# Shaping a minibinder against acylphosphatase

The target is acylphosphatase from Streptomyces coelicolor, a small enzyme of a family that hydrolyzes acyl phosphates. The site covers one face of a helix, where exposed aromatic side chains lie among charged ones, together with nearby loops and a strand.

Target sequence: MSEDVRLVAWVRGQVQGVGFRWFTRARALELGGMSGFALNLGDGRVQVVAEGPRERCEGLLEWLRGDDTPGRVDGVTEIWDTPRGGYEGFAIR

Starting binder, 80 residues: RLEELRRVIRETRNRSKAEQLQAVIEFLRRELAGATHGPRYYAIIISILEEAAHEDVSDEDHQELLGMALFSMKQMEAAQ

Co-folded model of the target and the binder:
């Protein structure tokens, strides 16, 4: 059985002010099965937290690294963790 | 094109957030109707704005959404 996982990703580049959080939410909802949020950090990065089936979270991470994002992604650092729960949908923070 | 969008945003500044976003959506739909290539990115932008127009987003998020629309027009012009 697939177990839910927690993805925490930090995205750097030209990623704030360009709708990045909303495109991330749109992709997460399109893939389905995930909850979490996208947050603008004070240092210019976007933090993405997604909890759900591993395959869905891996798909979201692949999208964050690909060419379909708004702005310009210069790199993505991620960790994998156990789910904390408590998220409703995928939020813009 | 970019200056026209700026005018739409300015002319609607005293309306509700939903009304301002709807004006931006209408502008983008007109611009997209003439496009012959690369429309998926902008279709996603319109979908985001339509969704936001039905929500009570924060002032800060509203400004980022306007910025997203402006940035997309800037990119369209630079690609020519």
């Amino acid at each position: 059985m697939s177990e839910d996982v927690r993805l925490v990703a930090w995205v750097r580049g030209q990623v704030q002010g360009v709708g990045f959080r909303w495109f991330t939410r749109a992709r997460a909802l399109e893939l389905g099965g995930m909850s979490g949020f996208a947050l603008n950090l004070g240092d210019g990065r976007v933090q993405v937290v997604a909890e759900g089936p591993r395959e869905r979270c891996e798909g979201l991470l692949e999208w964050l690294r690909g060419d379909d994002t708004p702005g310009r992604v210069d790199g993505v650092t991620e960790i994998w963790d156990t789910p904390r729960g408590g998220y409703e949908g995928f939020a813009i923070r | 094109r970019l200056e026209e969008l700026r005018r739409v945003i300015r002319e609607t500044r005293n309306r509700s957030k939903a009304e301002q976003l709807q004006a931006v959506i209408e502008f983008l739909r007109r611009e997209l109707a003439g496009a012959t290539h690369g429309p998926r990115y902008y279709a996603i932008i319109i979908s985001i704005l339509e969704e936001a127009a039905h929500e009570d987003v924060s002032d800060e998020d509203h400004q980022e959404l306007l910025g997203m629309a402006l940035f997309s027009m800037k990119q369209m012009e630079a690609a020519q």

The binder presents its third and fourth helices to this site. Binder Y41, I44, I45, I48, L65 and M68 gather around target W22 and F23. At the margins, binder R40 pairs with target E30, binder E51 with target R25, and binder D61 and E64 with target R21.

All structures and outcomes here are computed rather than measured, and real binding may differ.

## The aromatic patch and its flanking loops

Round 1 makes the edit F71H in helix 4. With it in place, the binder is predicted to outperform the starting design. Phenylalanine rests against target Q14, V18 and G71. Histidine gives up Q14 but adds a hydrogen bond to the backbone of target G71, so a polar ring may suit this loop edge. The edit is carried forward.

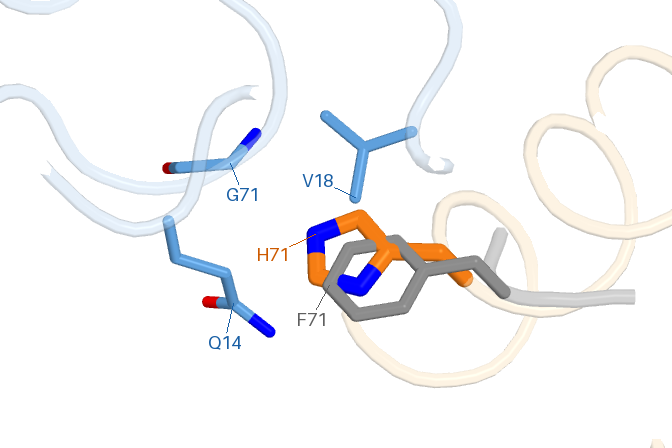
F71H beside target Q14, V18 and G71, with the old side chain in gray, the new one in orange and target residues in blue. The close-ups each come from a single predicted structure, whose polar contacts are dashed; a bond that most other predictions lack is treated as absent in the text.

Round 2 tries I48M in helix 3, and the model suggests that it leaves affinity far lower than in the best design so far. Isoleucine lies against target W22 and F23, whereas the methionine variant cannot be placed reliably. A compact, branched side chain may fit these rings better than a long, flexible one. The binder keeps I48.

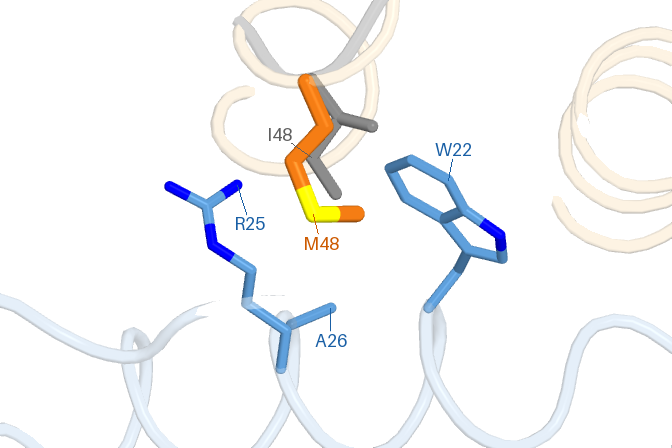
I48M near target W22, R25 and A26, with the old binder laid onto the new pose.

Round 3 introduces M68H in helix 4. Relative to the best design so far, it is expected to bind far worse. Methionine spans target V18, G19 and F23, but histidine yields no dependable arrangement. A rigid, polar ring is plausibly a poor match for this largely nonpolar surface. The edit is dropped.

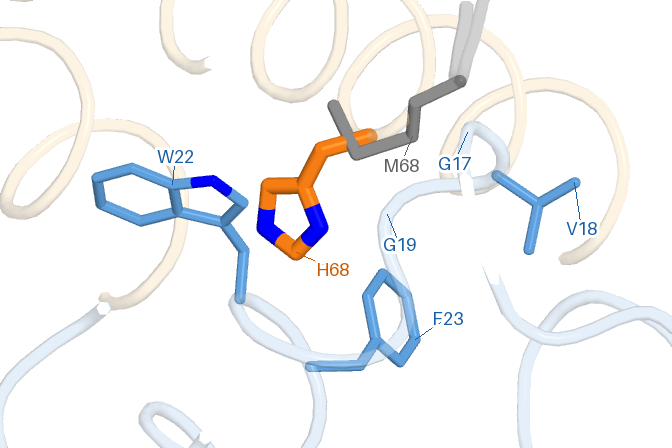
M68H with target G17, V18, G19, W22 and F23.

## Helix 4 along the glycine-rich loop

Round 4 sets E64F against the best design so far, and the predicted advantage goes to the existing design by a wide margin. In that design, glutamate hydrogen-bonds to target N40 and the backbone of G17 and G19, forms a salt bridge with R21 and leans on W22. Phenylalanine can supply none of the polar bonds, which may explain why its complex is uncertain. The binder retains E64.

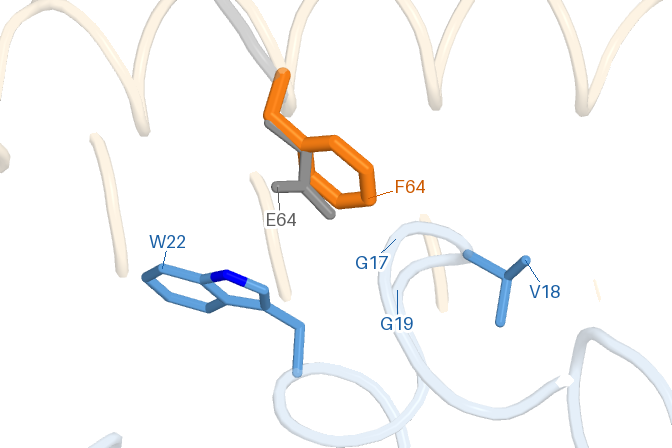
E64F near target G17, V18, G19 and W22, with the old binder superimposed on the new pose.

Round 5 tests E64I, and with this edit the modelled interaction is severely undermined. Isoleucine still touches target G17 and W22 but offers no charge or side-chain hydrogen bonds. Binder M68 and H71 also lose target V18, and H71 loses its backbone bond. Nonpolar contact alone seems insufficient at position 64, and the edit is discarded.

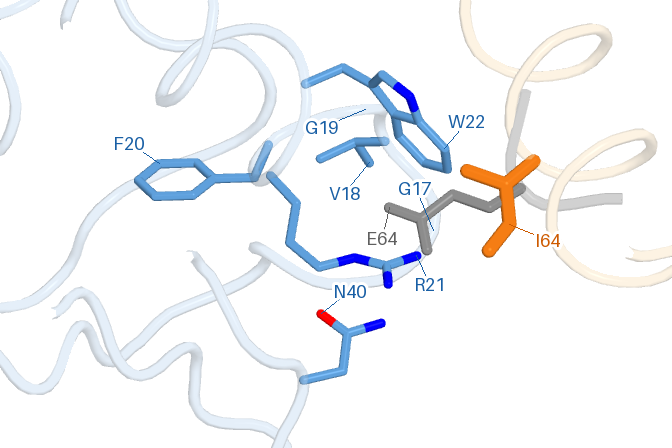
E64I among target G17, V18, G19, F20, R21, W22 and N40.

In round 6, the predicted effect of M68L on binding is detrimental. Leucine meets target V18, G19 and F23, just as methionine does. The losses lie elsewhere: binder E64 releases target N40, and binder H71 loses target V18 and its backbone bond. The branched side chain may unsettle its neighbors, so even a conservative swap can carry a cost. Methionine stays.

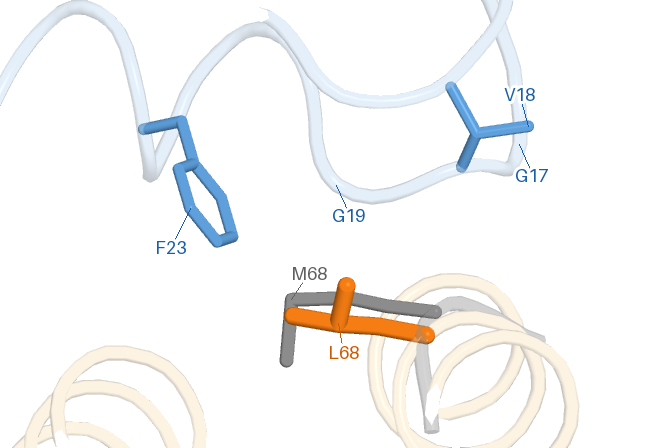
M68L against target G17, V18, G19 and F23.

Round 7 makes E64D, and with it in place the binder is predicted to fall far short of the best design so far. Aspartate keeps the salt bridge to target R21 and the backbone bond to G17 but loses G19, W22 and N40. Binder H71 also leaves target G71, while binder R40 and Y41 gain target D68. One carbon shorter than glutamate, aspartate apparently lacks the reach in this pose. The edit is not kept.

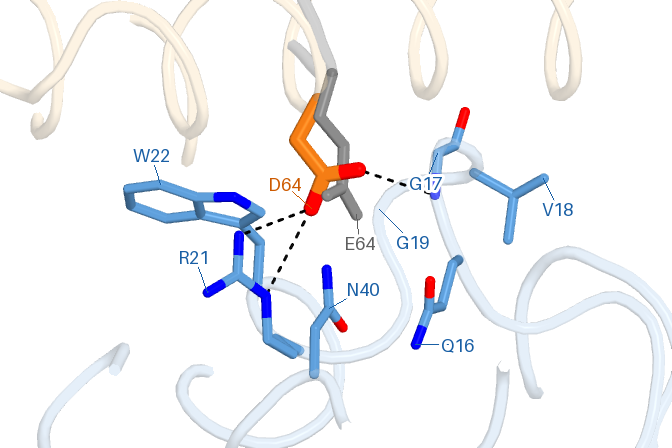
E64D with target Q16, G17, V18, G19, R21, W22 and N40.

## Both helices across the target helix

Round 8 combines Y41L and I45F in helix 3 with L65V in helix 4. The model suggests that they leave affinity much lower than before. Binder L41 loses target F23 and only grazes E30, binder F45 touches target F23 and A26, and binder V65 remains on target W22. The pose shifts, taking binder I44 and I48 off target F23. No single edit can be blamed, and all are set aside.

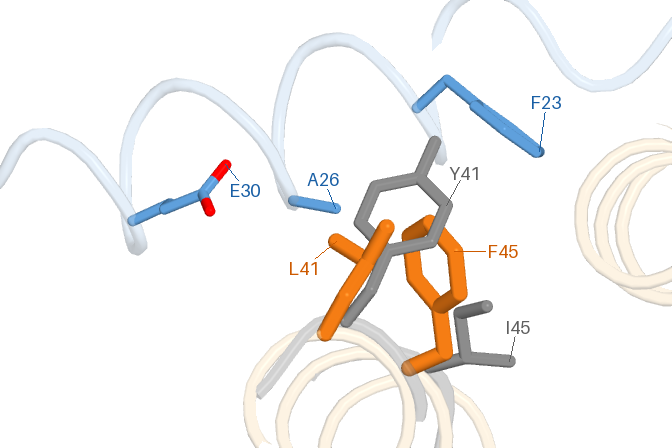
I45F and Y41L near target F23, A26 and E30, with the old binder laid onto the new pose.

Round 9 combines Y41M, E64D and H71F. Relative to the best design so far, this variant is expected to bind better. The pose shifts, and binder M41 lies along target F23, A26, R27 and E30, where tyrosine meets only F23. Binder D64 bonds to the backbone of target G17, V18 and G19 while holding R21. The ring at binder position 71 moves from target V18 and G71 to F23, D68, T69 and P70.

All three edits are carried forward. Since E64D alone fares badly, its companions may reposition the binder so that a shorter acid can reach the loop, but the credit belongs to the combination.

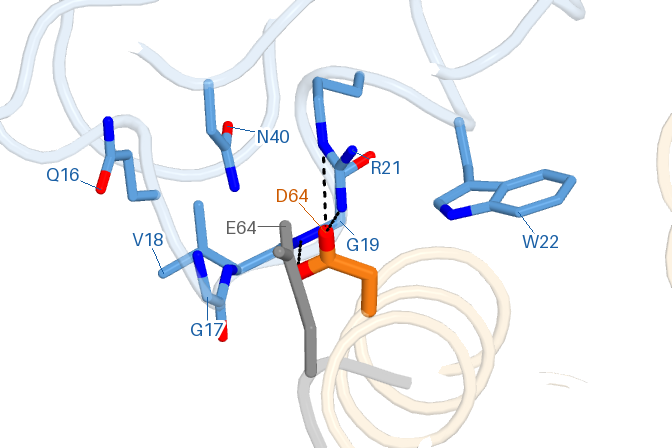
E64D beside target Q16, G17, V18, G19, R21, W22 and N40.

Round 10 sets M41F, D61E and G67Y against the best design so far, and predicted binding is roughly a tie. Binder F41 covers the same residues as methionine. Binder E61 keeps target W22 but loses the salt bridge to R21, while binder Y67 rests on target G17 and V18, in a loop that glycine only brushes. Gains and losses may cancel, and none of the edits is adopted.

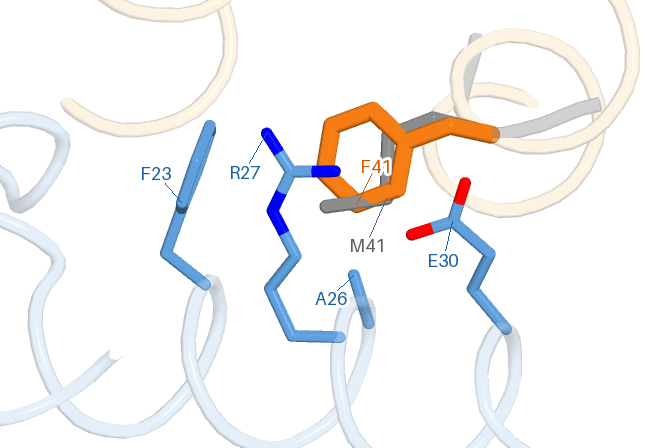
M41F with target F23, A26, R27 and E30.

Round 11 reverses a charge in helix 3 with R40E, and the computed interaction is badly undermined. Arginine lies against target E30 and bonds to its backbone, whereas glutamate finds no lasting partner. The pose shifts, and binder M41 loses target A26, R27 and E30. Repulsion between the two glutamates is a plausible cause. The binder keeps R40.

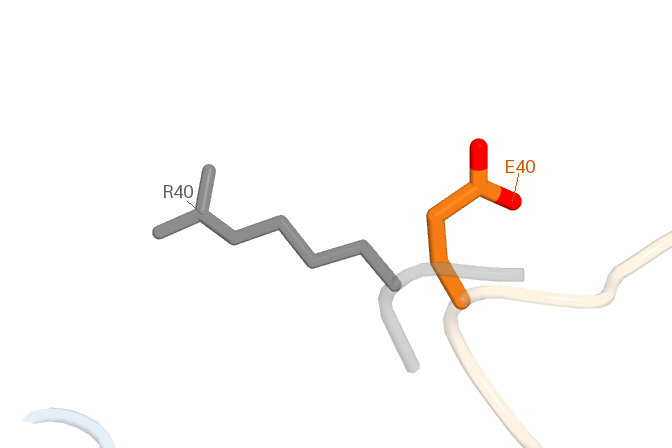
R40E with the old binder laid onto the new pose and no target residue close enough to be drawn.

## The later turns of helix 4

In round 12, the predicted effect of G67K on binding is favorable. Glycine makes only glancing contact with target V18 and G19, while lysine lies against V18 and bonds to the backbone of G17. Binder D64 loses its own backbone bonds to that loop, so the contacts do not fully explain the gain. Replacing glycine may also steady the helix. The edit is carried forward.

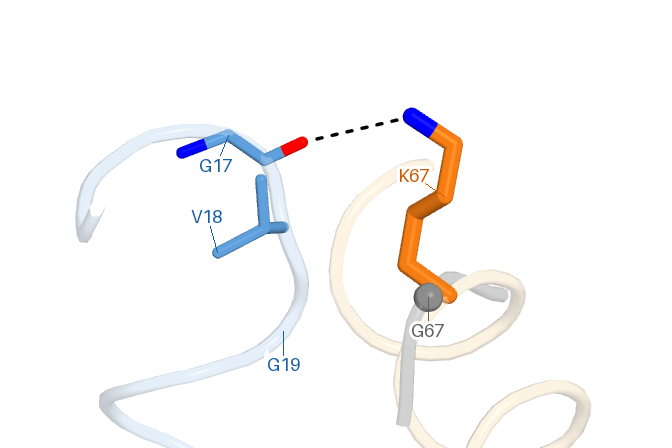
G67K beside target G17, V18 and G19.

Round 13 introduces S72W, and with it in place the binder is predicted to outperform the best design so far. Serine scarcely reaches target F23, but tryptophan settles against it. The large ring probably covers enough nonpolar surface to outweigh the contact that binder I45 loses with the same residue. The edit is kept.

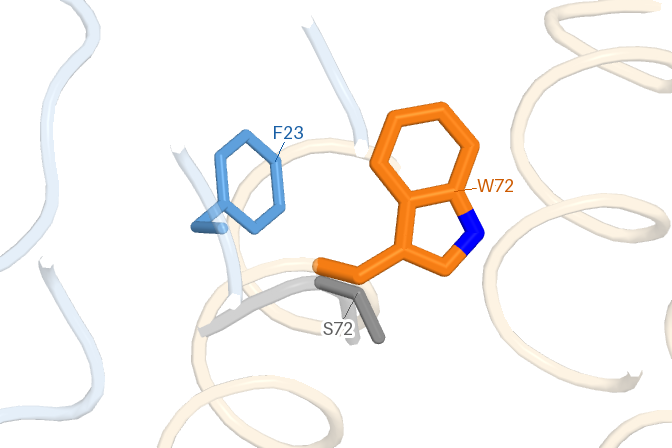
S72W next to target F23.

Round 14 tries M68I, and the model suggests that it leaves affinity far lower than before. Methionine now sits against target W22 and F23. Isoleucine touches target V18, G19 and W22 but loses F23, and the binder adopts a different pose. A short side chain that branches near the backbone may be unable to span both rings. The edit is dropped.

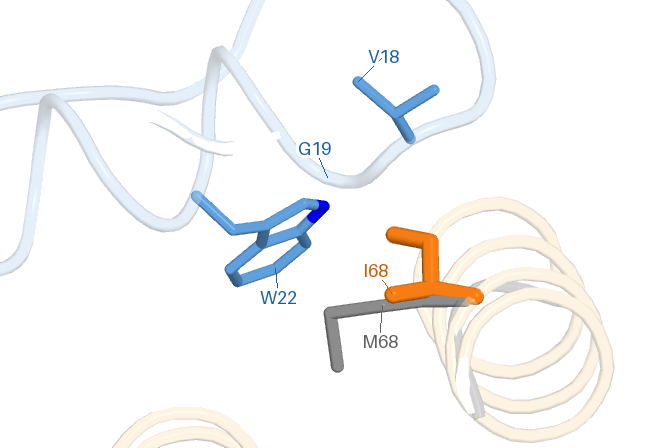
M68I near target V18, G19 and W22, with the old binder superimposed on the new pose.

Round 15 makes K67A, which is expected to bind about as well as the best design so far. Alanine keeps the contact with target V18 but cannot make lysine's bond to G17. Elsewhere, binder E60 gains a hydrogen bond to target N40, and binder M41 loses target R27. Lysine's charge and bond therefore seem dispensable, although K67 stays.

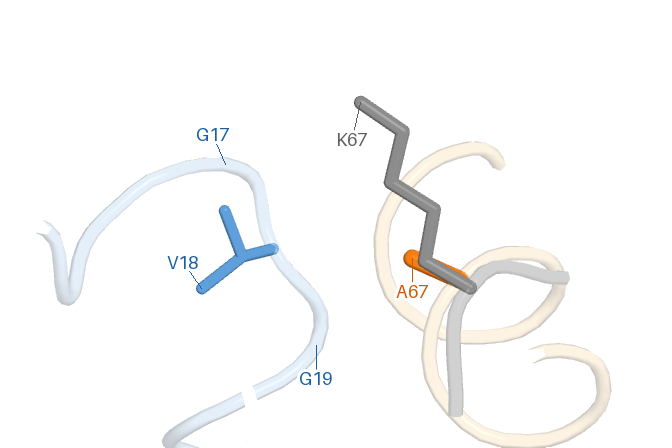
K67A with target G17, V18 and G19.

Round 16 compares K67Q with the best design so far, and predicted binding is again about level. Glutamine keeps target V18 without the bond to G17. Binder D64 regains backbone bonds to target V18 and G19, and binder E60 and M41 change as they do with alanine. The loop appears to accept alternative hydrogen-bond partners. The edit is not adopted.

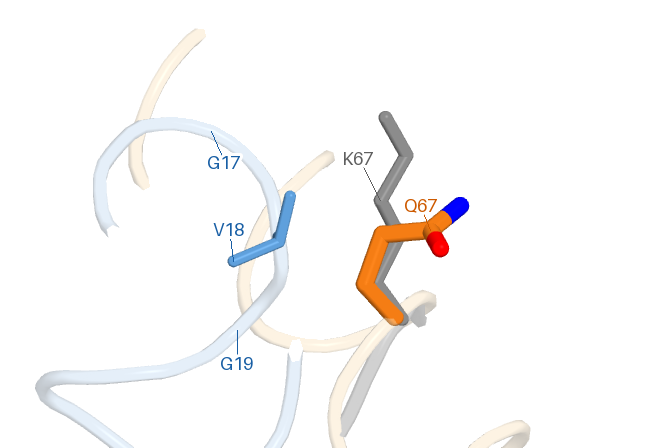
K67Q with target G17, V18 and G19.

Round 17 combines R15K, K67Q and F71H, which leave the modelled interaction essentially undisturbed. Binder position 15 lies in a loop and has no persistent target contact in either form. Binder Q67 again keeps only target V18. Binder H71 occupies much the same patch as phenylalanine, touching target F23, T69 and P70 and bonding to the backbone of D68. Either ring seems acceptable in this setting, and the design stays unchanged.

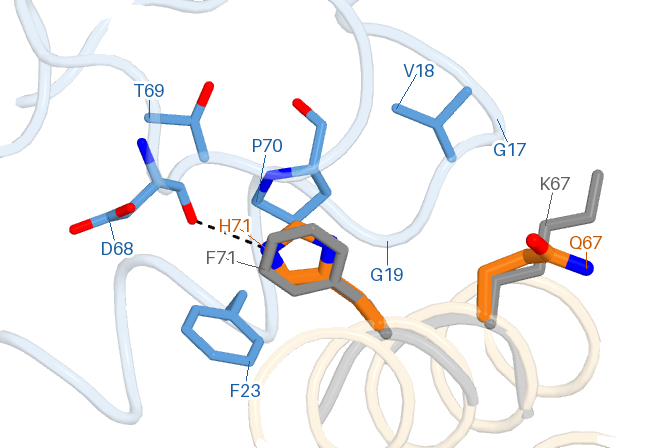
F71H and K67Q with target G17, V18, G19, F23, D68, T69 and P70.

In round 18, the predicted effect of M68E on binding is strongly detrimental. Methionine covers target W22 and F23, while the glutamate variant has no trustworthy placement. Burying a negative charge against these rings would strip it of water with little in return, a likely reason for the result. Methionine is retained.

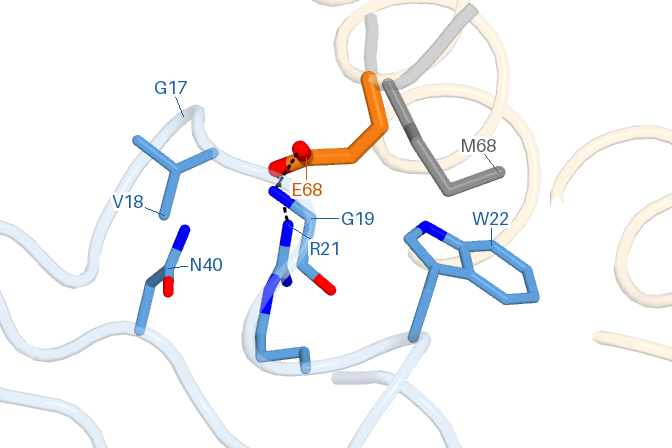
M68E near target G17, V18, G19, R21, W22 and N40, with the old binder laid onto the new pose.

## The whole interface

The best design overall comes from round 13. It carries Y41M, E64D, G67K and S72W, with position 71 back at its original phenylalanine. It is predicted to bind far better than the starting design, and its interface is modelled with confidence.

Final binder: RLEELRRVIRETRNRSKAEQLQAVIEFLRRELAGATHGPRMYAIIISILEEAAHEDVSDEDHQDLLKMALFWMKQMEAAQ

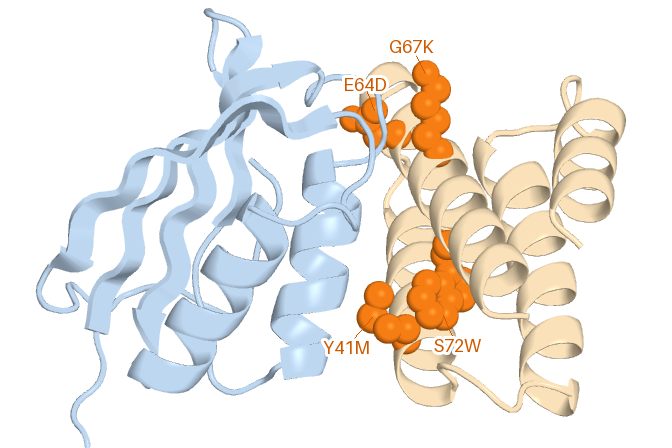
The final complex, with the target in pale blue, the binder in pale orange and side chains that differ from the start as orange spheres.

The predictions favor a closely fitted nonpolar surface over target W22, F23 and A26, supplied by binder M41, I44, I48, L65, M68, F71 and W72. Shape appears to matter as much as hydrophobicity. Binder position 68 prefers methionine to leucine, isoleucine, histidine or glutamate, position 48 prefers isoleucine to methionine, and position 72 benefits from a large aromatic ring. Position 71 accommodates phenylalanine or histidine, with the preference depending on context.

Around this core, the predictions favor an acid at binder position 64, facing target R21 and the glycine-rich loop, with a length that suits the pose. Binder D61 and E51 keep salt bridges to target R21 and R25, though neither is tested alone. Binder position 40 favors arginine beside target E30, and position 67 does about equally well with lysine, alanine or glutamine. The choices to avoid are glycine at binder position 67, a nonpolar residue at 64, an acid at 40, and polar or branched replacements for methionine at 68.